The target is a DUF4332 domain-containing protein from Eubacterium.

Target sequence: MLRQSYDERTAAILQEFGEDGLKLAEKYGDDLARIIDNLEPTETKKAVSLINSYGDDALYLFKKGKDANEVKKIAEGGLSETRVVQKQ

Starting minibinder sequence: MSDKESAKEIIKDLEILIRKVGTRIIRIMLFVVKHKLEKAKDGKLSDEELKKVFEKTEKELEIILRVMKRERDGSPEEIKLLKKLIEFLKKLVA

A model of the two together, with the target as the first chain:
């Protein structure tokens, strides 16, 4: 598949997030595009949703290669579970 | 020129920009705007609804211009074309 096809597919996903889609693209730049490229197509919408909800923390976890289920679990556990490992 | 004909002309210029820009996220953002405008052009929108789409499109292109300047991407010709589209959209929604 050609590289421009990937960019158009990424655009279609971001379009589903309305105004937030362009704001995420502005905020995260090419990092966002690379994360989407590395995910299974069935996970990309969930991943963008998690990045929209959890911001930098979600982006960081996706950059580390976590899948959407792992990121969701870590982010949702952030107040209780993250405290155990945080700053220790 | 009807609003649907205006949308078609804007889409043509967006396609020119998409082919020319070097930064990947800028091309993605241009595709987002193009896809939204295509849906609106092909849909059953009233004139009032289409004017609202143009208003949003103008603001979205201003975001893209900001990113293009931040990334120092885009030839003078690309920046001029994007600014021309923004001014055209402002006139359409005035």
């Amino acid at each position: 598949m050609l590289r421009q096809s990937y960019d158009e597919r990424t655009a279609a996903i971001l379009q589903e997030f309305g105004e937030d889609g362009l704001k995420l693209a502005e905020k995260y730049g090419d990092d966002l595009a690379r994360i989407i490229d590395n995910l299974e197509p069935t996970e990309t919408k969930k991943a963008v949703s998690l990045i929209n909800s959890y911001g930098d923390d979600a982006l960081y976890l996706f950059k580390k290669g976590k899948d959407a289920n792992e990121v969701k679990k870590i982010a949702e556990g952030g107040l209780s579970e993250t405290r155990v490992v945080q700053k220790q | 020129m009807s609003d649907k004909e205006s949308a078609k002309e804007i889409i043509k210029d967006l396609e020119i920009l998409i082919r020319k820009v070097g930064t990947r996220i800028i091309r993605i953002m241009l595709f987002v705007v193009k896809h939204k405008l295509e849906k609106a052009k092909d849909g059953k929108l009233s004139d009032e609804e289409l004017k609202k789409v143009f208003e949003k499109t103008e603001k979205e292109l201003e975001i893209i211009l900001r990113v293009m300047k931040r990334e120092r991407d885009g030839s003078p010709e690309e920046i001029k074309l994007l600014k021309k589209l923004i001014e055209f959209l402002k006139k359409l929604v005035a």

Every structure and binding effect described here is computed, not measured.

## Round 1: positions 31 and 32

In the binder's second helix, phenylalanine 31 changes to serine and valine 32 to isoleucine. Phe31 lies against target Asp7, Glu8 and Ala11, and Val32 against target Ala11, Gln15 and Leu22.

The variant's predicted binding underperforms the starting design, which remains the running best. Ser31 only grazes Ala11, while Ile32 trades Gln15 for target Leu14. Binder His35 also stops resting against Glu8, and binder Arg66 loses its salt bridge to target Glu26. Removing the ring probably leaves the target helix less well covered, though either mutation could contribute.

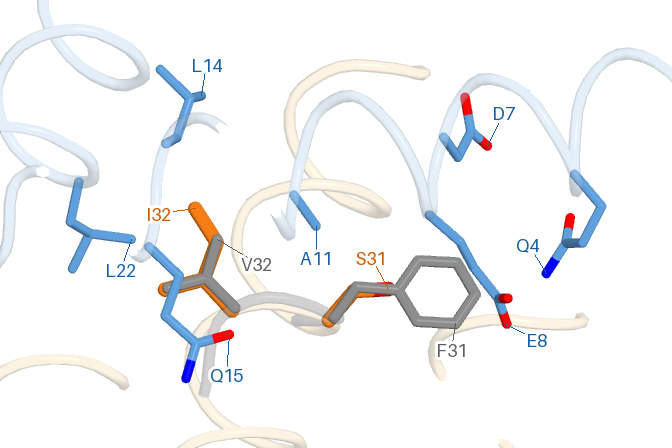
Phenylalanine 31 to serine and valine 32 to isoleucine near target Asp7, Ala11 and Leu22, with old side chains gray, new ones orange and target residues blue. In every panel, a dashed line is a polar contact in that particular model; the text counts only contacts that most of the models share.

## Round 2: positions 35 and 60

Histidine 35 changes to asparagine in the second helix, and glutamate 60 to tyrosine in the third. His35 hydrogen-bonds to target Glu8, and Glu60 touches target Leu22.

Assuming the binder acquires both mutations, the complex is predicted to be more stable, so they enter the running best. Asn35 hydrogen-bonds to target Gln15, which binder Lys36 no longer touches. Tyr60 covers target Glu19 and Leu22 and hydrogen-bonds to the Glu19 backbone. A neutral ring plausibly suits this partly greasy, partly acidic patch better than a carboxylate, but the two mutations share the credit.

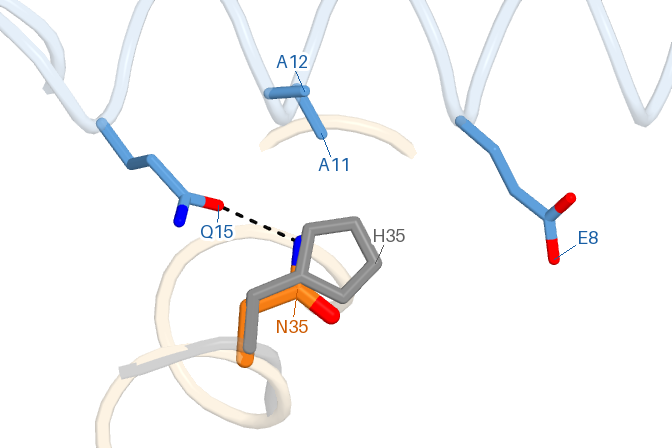
Histidine 35 to asparagine, with target Glu8 and Gln15.

## Round 3: positions 24 and 25

Arginine 24 changes to leucine and isoleucine 25 to methionine, both in the second helix. Arg24 forms salt bridges with target Asp7 and Asp37 and touches target Ala33. Ile25 sits against target Ala25 and Gly29, and its backbone hydrogen-bonds to target Asp30.

With these mutations, the binder is expected to hold the target far more loosely, and the running best stands. The variant cannot be placed reliably, so its contacts are unknown. Leucine cannot pair with aspartates, and flexible methionine may fit less snugly than isoleucine.

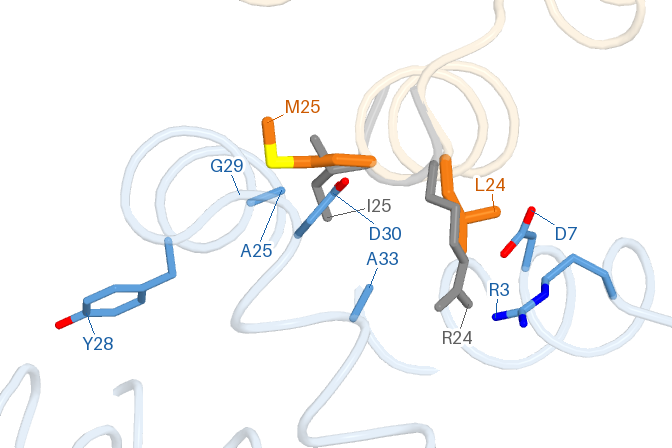
Arginine 24 to leucine and isoleucine 25 to methionine, overlaid on the earlier pose, with target Asp7, Ala25 and Asp30.

## Round 4: positions 35 and 66

Asparagine 35 changes to methionine and, in the third helix, arginine 66 to phenylalanine. Asn35 hydrogen-bonds to target Gln15, and Arg66 pairs with target Glu26.

Predicted binding under these mutations is severely impaired, and neither is kept. Met35 rests against target Glu8, Ala11 and Ala12, Phe66 merely brushes Glu26, and binder Tyr60 loses its hydrogen bond. The added nonpolar contact apparently cannot repay the lost polar interactions.

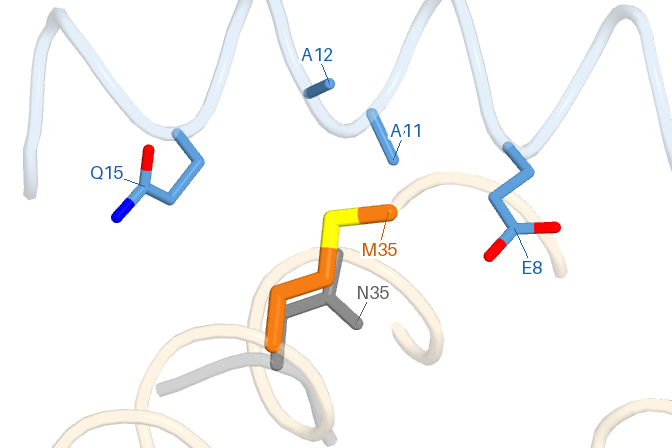
Asparagine 35 to methionine, with target Glu8, Ala11, Ala12 and Gln15.

## Round 5: positions 60 and 75

Tyrosine 60 changes to lysine and serine 75 to threonine. Tyr60 covers target Glu19 and Leu22 and bonds to the Glu19 backbone, while Ser75, in a loop, has no lasting target contact.

This variant's computed binding falls far below the running best, and it is dropped. Lys60 touches only Leu22 and forms no salt bridge with Glu19. Thr75 also lacks lasting contact, so losing the tyrosine is the likelier cause. A nearby opposite charge does not guarantee an ion pair.

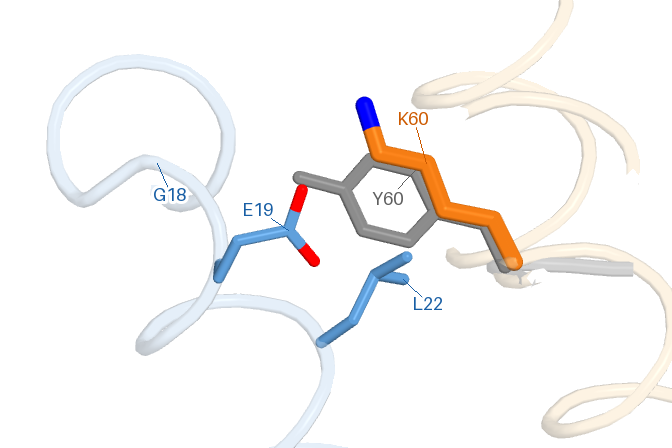
Tyrosine 60 to lysine, with target Gly18, Glu19 and Leu22.

## Round 6: positions 25 and 29

Isoleucine 25 changes to asparagine and methionine 29 to tyrosine. On neighboring turns of the second helix, Ile25 meets target Ala25, Gly29 and Asp30, and Met29 meets target Leu22 and Ala25.

If the binder takes on this pair, the modelled complex becomes much less stable, so the running best is unchanged. No dependable binding arrangement emerges. Asparagine may be costly to bury against this nonpolar surface, and a rigid ring may not fit where methionine can bend.

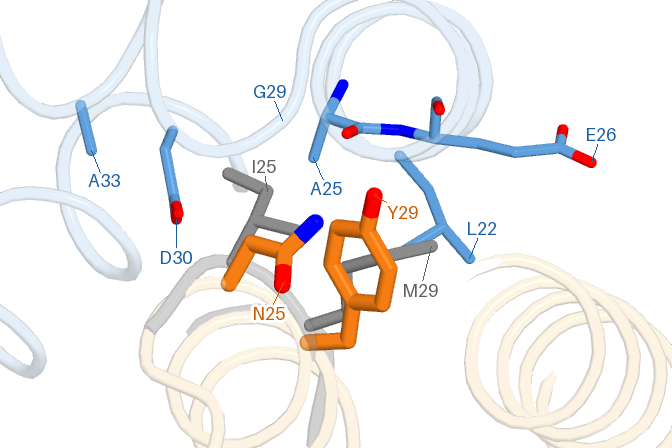
Isoleucine 25 to asparagine and methionine 29 to tyrosine, with target Leu22, Ala25 and Gly29.

## Round 7: positions 36 and 45

Lysine 36, in the second helix, changes to valine, and leucine 45, in a loop, to alanine. Neither old residue touches the target consistently in the running best.

Carrying these mutations, the binder is predicted to hold the target more tightly, and both join the running best. Val36 rests against target Gln15, and binder Tyr60 now also reaches target Gly18. A compact side chain may settle against Gln15 more readily than mobile lysine. Ala45 makes no lasting contact, but an indirect contribution cannot be excluded.

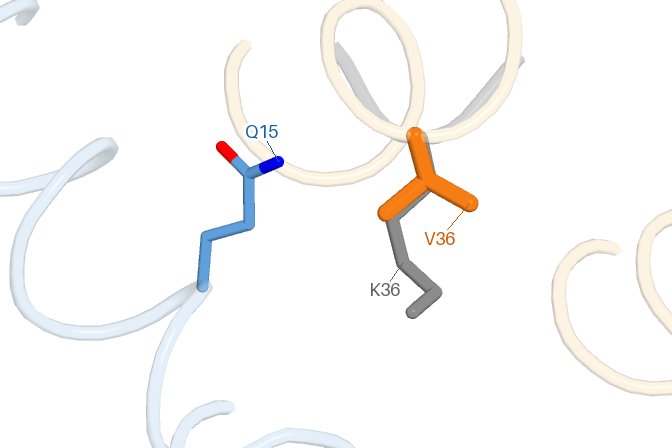
Lysine 36 to valine, with target Gln15.

## Round 8: positions 60 and 63

In the third helix, tyrosine 60 changes to lysine and isoleucine 63 to asparagine. Tyr60 spans target Gly18, Glu19 and Leu22, and Ile63 leans on target Glu26.

Modelled binding with this pair is greatly impaired, and the running best stays. Lys60 again reaches only Leu22, while Asn63 still touches Glu26. Binder Arg27 gains packing against target Asp7, but Val36 leaves target Gln15. The resemblance to round 5 points to position 60, leaving the effect of Asn63 unclear.

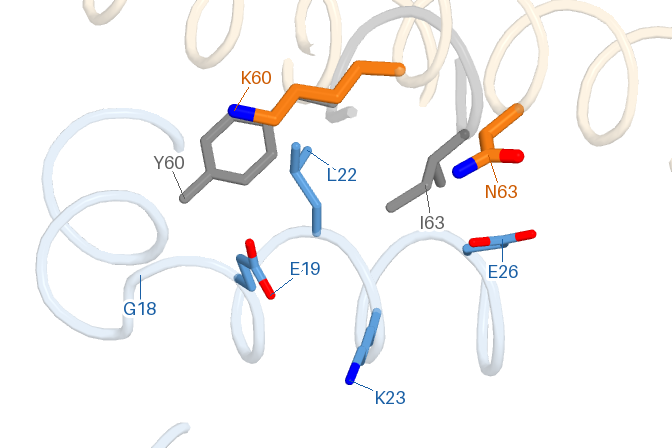
Tyrosine 60 to lysine and isoleucine 63 to asparagine, with target Glu19, Leu22 and Glu26.

## Round 9: positions 60 and 66

Tyrosine 60 changes to isoleucine and arginine 66 to lysine. Tyr60 supplies packing and a hydrogen bond around target Glu19, and Arg66 a salt bridge to target Glu26.

The variant's expected binding trails the running best by a wide margin, so it is set aside. Its placement is too uncertain to assign contacts. Isoleucine lacks tyrosine's reach and hydroxyl, and lysine, though positive, may not reproduce arginine's hydrogen-bonding geometry.

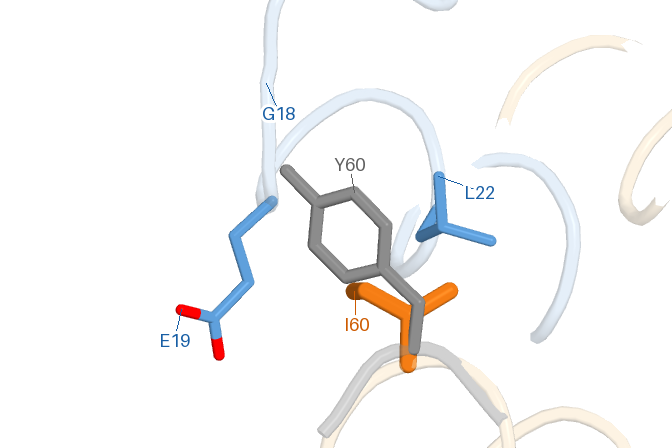
Tyrosine 60 to isoleucine, overlaid on the earlier pose, with target Gly18, Glu19 and Leu22.

## Round 10: positions 25 and 66

Isoleucine 25 changes to valine and arginine 66 to isoleucine. Ile25 touches target Ala25 and Gly29 and bonds through its backbone to target Asp30, while Arg66 pairs with target Glu26.

Given both mutations, the complex is predicted to be far less stable, and neither is carried forward. The binder shifts on the target. Val25 keeps the packing but not the hydrogen bond, and Ile66 makes no lasting contact. Binder Val36 and Tyr60 slip off target Gln15 and Gly18, respectively. The salt bridge may help hold the whole binder in position.

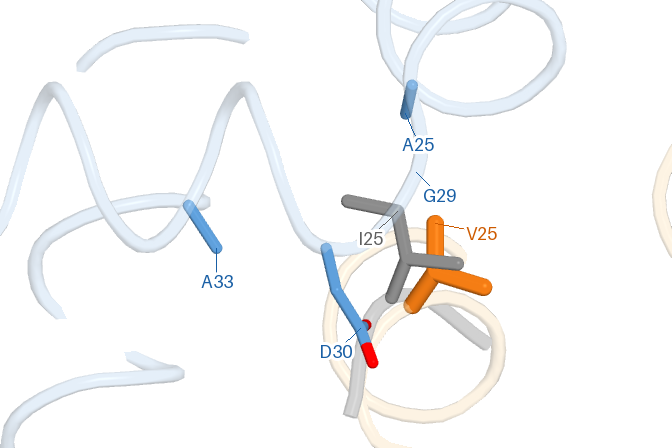
Isoleucine 25 to valine, with target Ala25, Gly29 and Asp30.

## Round 11: positions 24 and 35

Arginine 24 changes to valine and asparagine 35 to proline. Arg24 bridges target Asp7 and Asp37 and touches target Ala33 and the like-charged Arg3. Asn35 hydrogen-bonds to target Gln15.

As for this variant, it is computed to bind much more loosely, leaving the running best in place. Val24 only skims Asp7 and Ala33, Pro35 hardly reaches Gln15, and binder Val36 loses Gln15. Any relief from repulsion by Arg3 is probably outweighed by the lost salt bridges, and proline may also distort the helix.

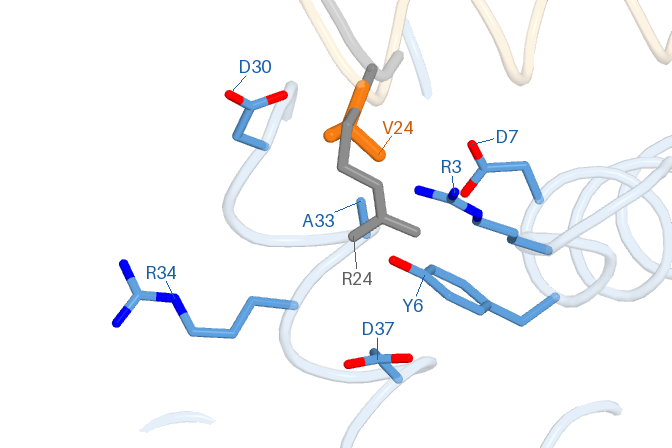
Arginine 24 to valine, with target Arg3, Asp7 and Asp37.

## Round 12: positions 28 and 32

Isoleucine 28 and valine 32 both change to leucine. Midway along the second helix, Ile28 fits against target Asp7, Thr10 and Ala11, and Val32 against target Ala11, Gln15 and Leu22.

Binding with the two leucines is predicted to be sharply impaired, and they are discarded. No trustworthy bound structure results. Both positions stay hydrophobic, so shape is the likely issue: leucine branches farther from the backbone than either original residue.

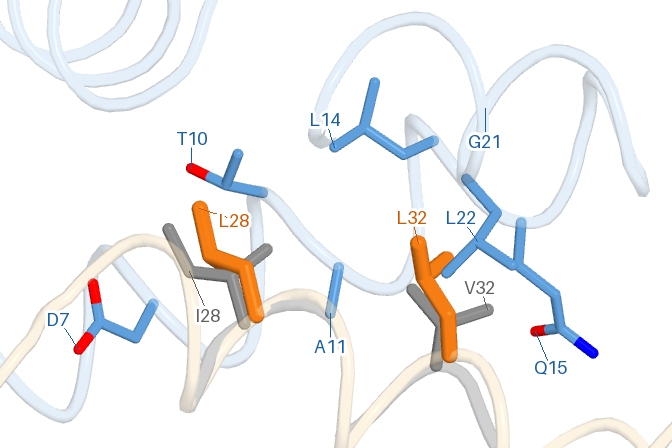
Isoleucine 28 to leucine and valine 32 to leucine, with target Thr10, Ala11 and Leu22.

## Round 13: positions 25 and 60

Isoleucine 25 changes to valine and tyrosine 60 to tryptophan. Ile25 meets target Ala25, Gly29 and Asp30, and Tyr60 covers target Gly18, Glu19 and Leu22 while bonding to the Glu19 backbone.

The variant's modelled binding underperforms the running best, which is retained. Val25 keeps its contacts, including the Asp30 hydrogen bond, so valine alone need not cause the shift seen in round 10. Trp60 covers the same patch without the hydrogen bond, and binder Val36 leaves target Gln15. Tyrosine's hydroxyl may matter, although the smaller valine could also contribute.

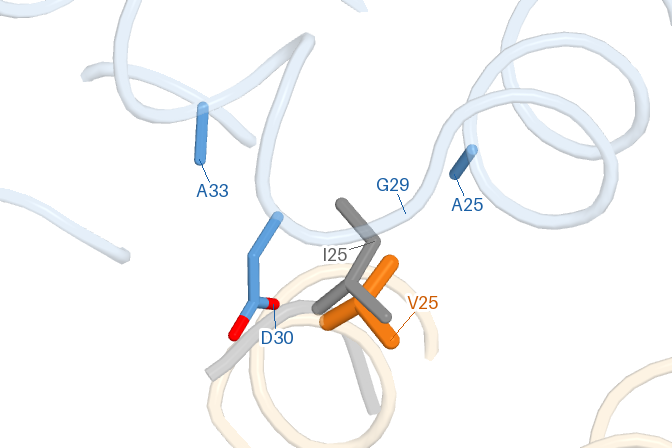
Isoleucine 25 to valine, with target Ala25, Gly29 and Asp30.

## Round 14: positions 24 and 28

Arginine 24 changes to tyrosine and isoleucine 28 to lysine. Arg24 pairs with target Asp7 and Asp37, and Ile28 lies against target Asp7, Thr10 and Ala11.

Should the binder acquire these mutations, the complex is expected to be much less stable, so the running best holds. Tyr24 touches target Ala33 and hydrogen-bonds to Asp37. Lys28 takes over both salt bridges but gives up Ala11 for Ala33. Moving the charge apparently does not compensate, perhaps because it sacrifices hydrophobic packing at position 28.

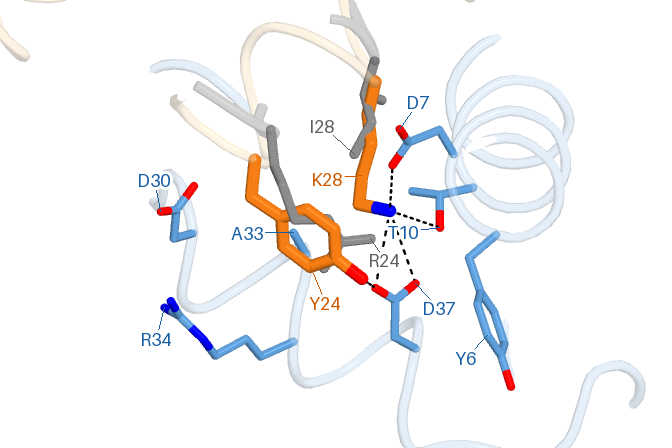
Arginine 24 to tyrosine and isoleucine 28 to lysine, with target Asp7, Thr10 and Asp37.

## Round 15: positions 28 and 32

Isoleucine 28 changes to valine and valine 32 to methionine. Ile28 touches target Asp7, Thr10 and Ala11, and Val32 touches target Ala11, Gln15 and Leu22.

With this pair, the binder is predicted to hold the target more loosely, and the pair is not kept. Val28 retains its partners, while Met32 leaves Gln15 and reaches target Leu14 and Gly21. Binder Arg24 gains hydrogen bonds to target Thr10 and the Tyr6 backbone, but binder Arg27 nears the like-charged target Arg3, and Val36 and Tyr60 lose target Gln15 and Gly18, respectively. The longer methionine may disturb how the helix sits.

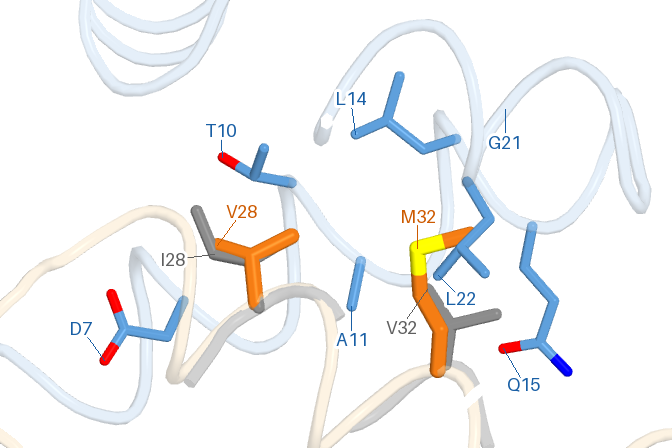
Isoleucine 28 to valine and valine 32 to methionine, with target Ala11, Leu14 and Gly21.

## Round 16: positions 31 and 60

Phenylalanine 31 changes to leucine and tyrosine 60 to isoleucine. Phe31 lies against target Asp7 and Glu8, and Tyr60 spans target Gly18, Glu19 and Leu22.

Computed binding under these mutations is impaired, and the running best is unchanged. Leu31 keeps both partners and adds target Ala11, whereas Ile60 retains only Leu22. The lost packing and hydrogen bond at position 60 are the likelier cause.

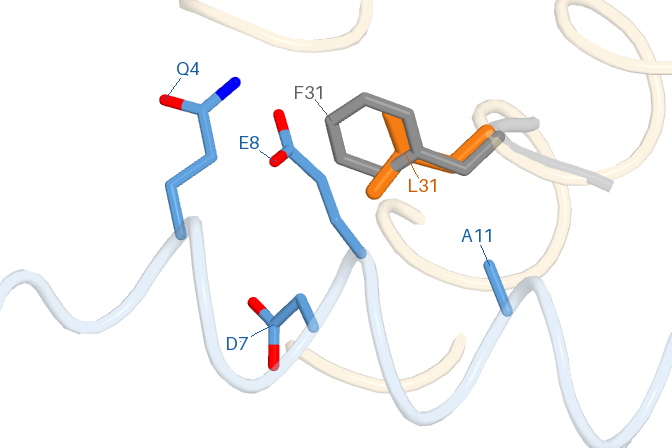
Phenylalanine 31 to leucine, with target Asp7, Glu8 and Ala11.

## The final design

The overall best comes from round 7 and carries histidine 35 to asparagine, lysine 36 to valine, leucine 45 to alanine and glutamate 60 to tyrosine. It is predicted to bind far better than the starting design, with a confidently modelled interface.

Final sequence: MSDKESAKEIIKDLEILIRKVGTRIIRIMLFVVKNVLEKAKDGKASDEELKKVFEKTEKYLEIILRVMKRERDGSPEEIKLLKKLIEFLKKLVA

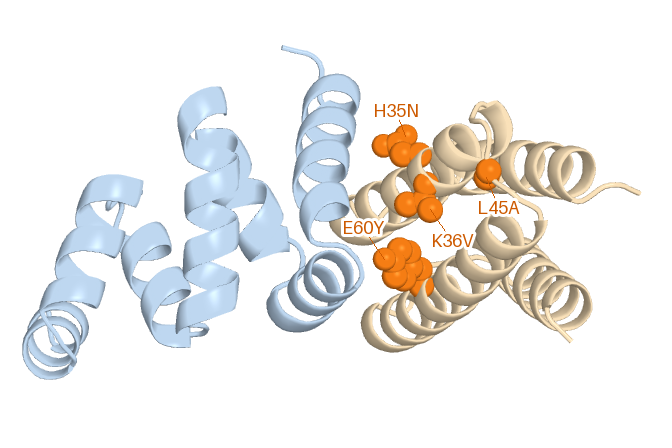
The final complex, with the target pale blue, the binder pale orange and side chains that differ from the start as orange spheres.

## What this target wants

Because mutations came in pairs, single-position preferences remain inferences. The predictions favor arginines facing the target's acidic residues: binder Arg24 at Asp7 and Asp37, Arg27 at Asp7, and Arg66 at Glu26. Binder Ile63, Val67 and Arg70 also surround Glu26.

Between these charges, they favor closely fitted hydrophobic side chains at binder Ile25, Ile28, Met29 and Val32, against target Ala11, Leu22, Ala25 and Gly29, with Phe31 alongside. At the edge, they favor Asn35 and Val36 meeting target Gln15, and Tyr60, whose ring covers target Gly18, Glu19 and Leu22 while it hydrogen-bonds to the Glu19 backbone.

They disfavor replacing Arg24, Arg66 or Tyr60, putting polar or charged residues in the hydrophobic center, and placing proline in the binding helix. Even conservative swaps in that center accompany weaker predicted binding, which suggests that shape matters as well as hydrophobicity.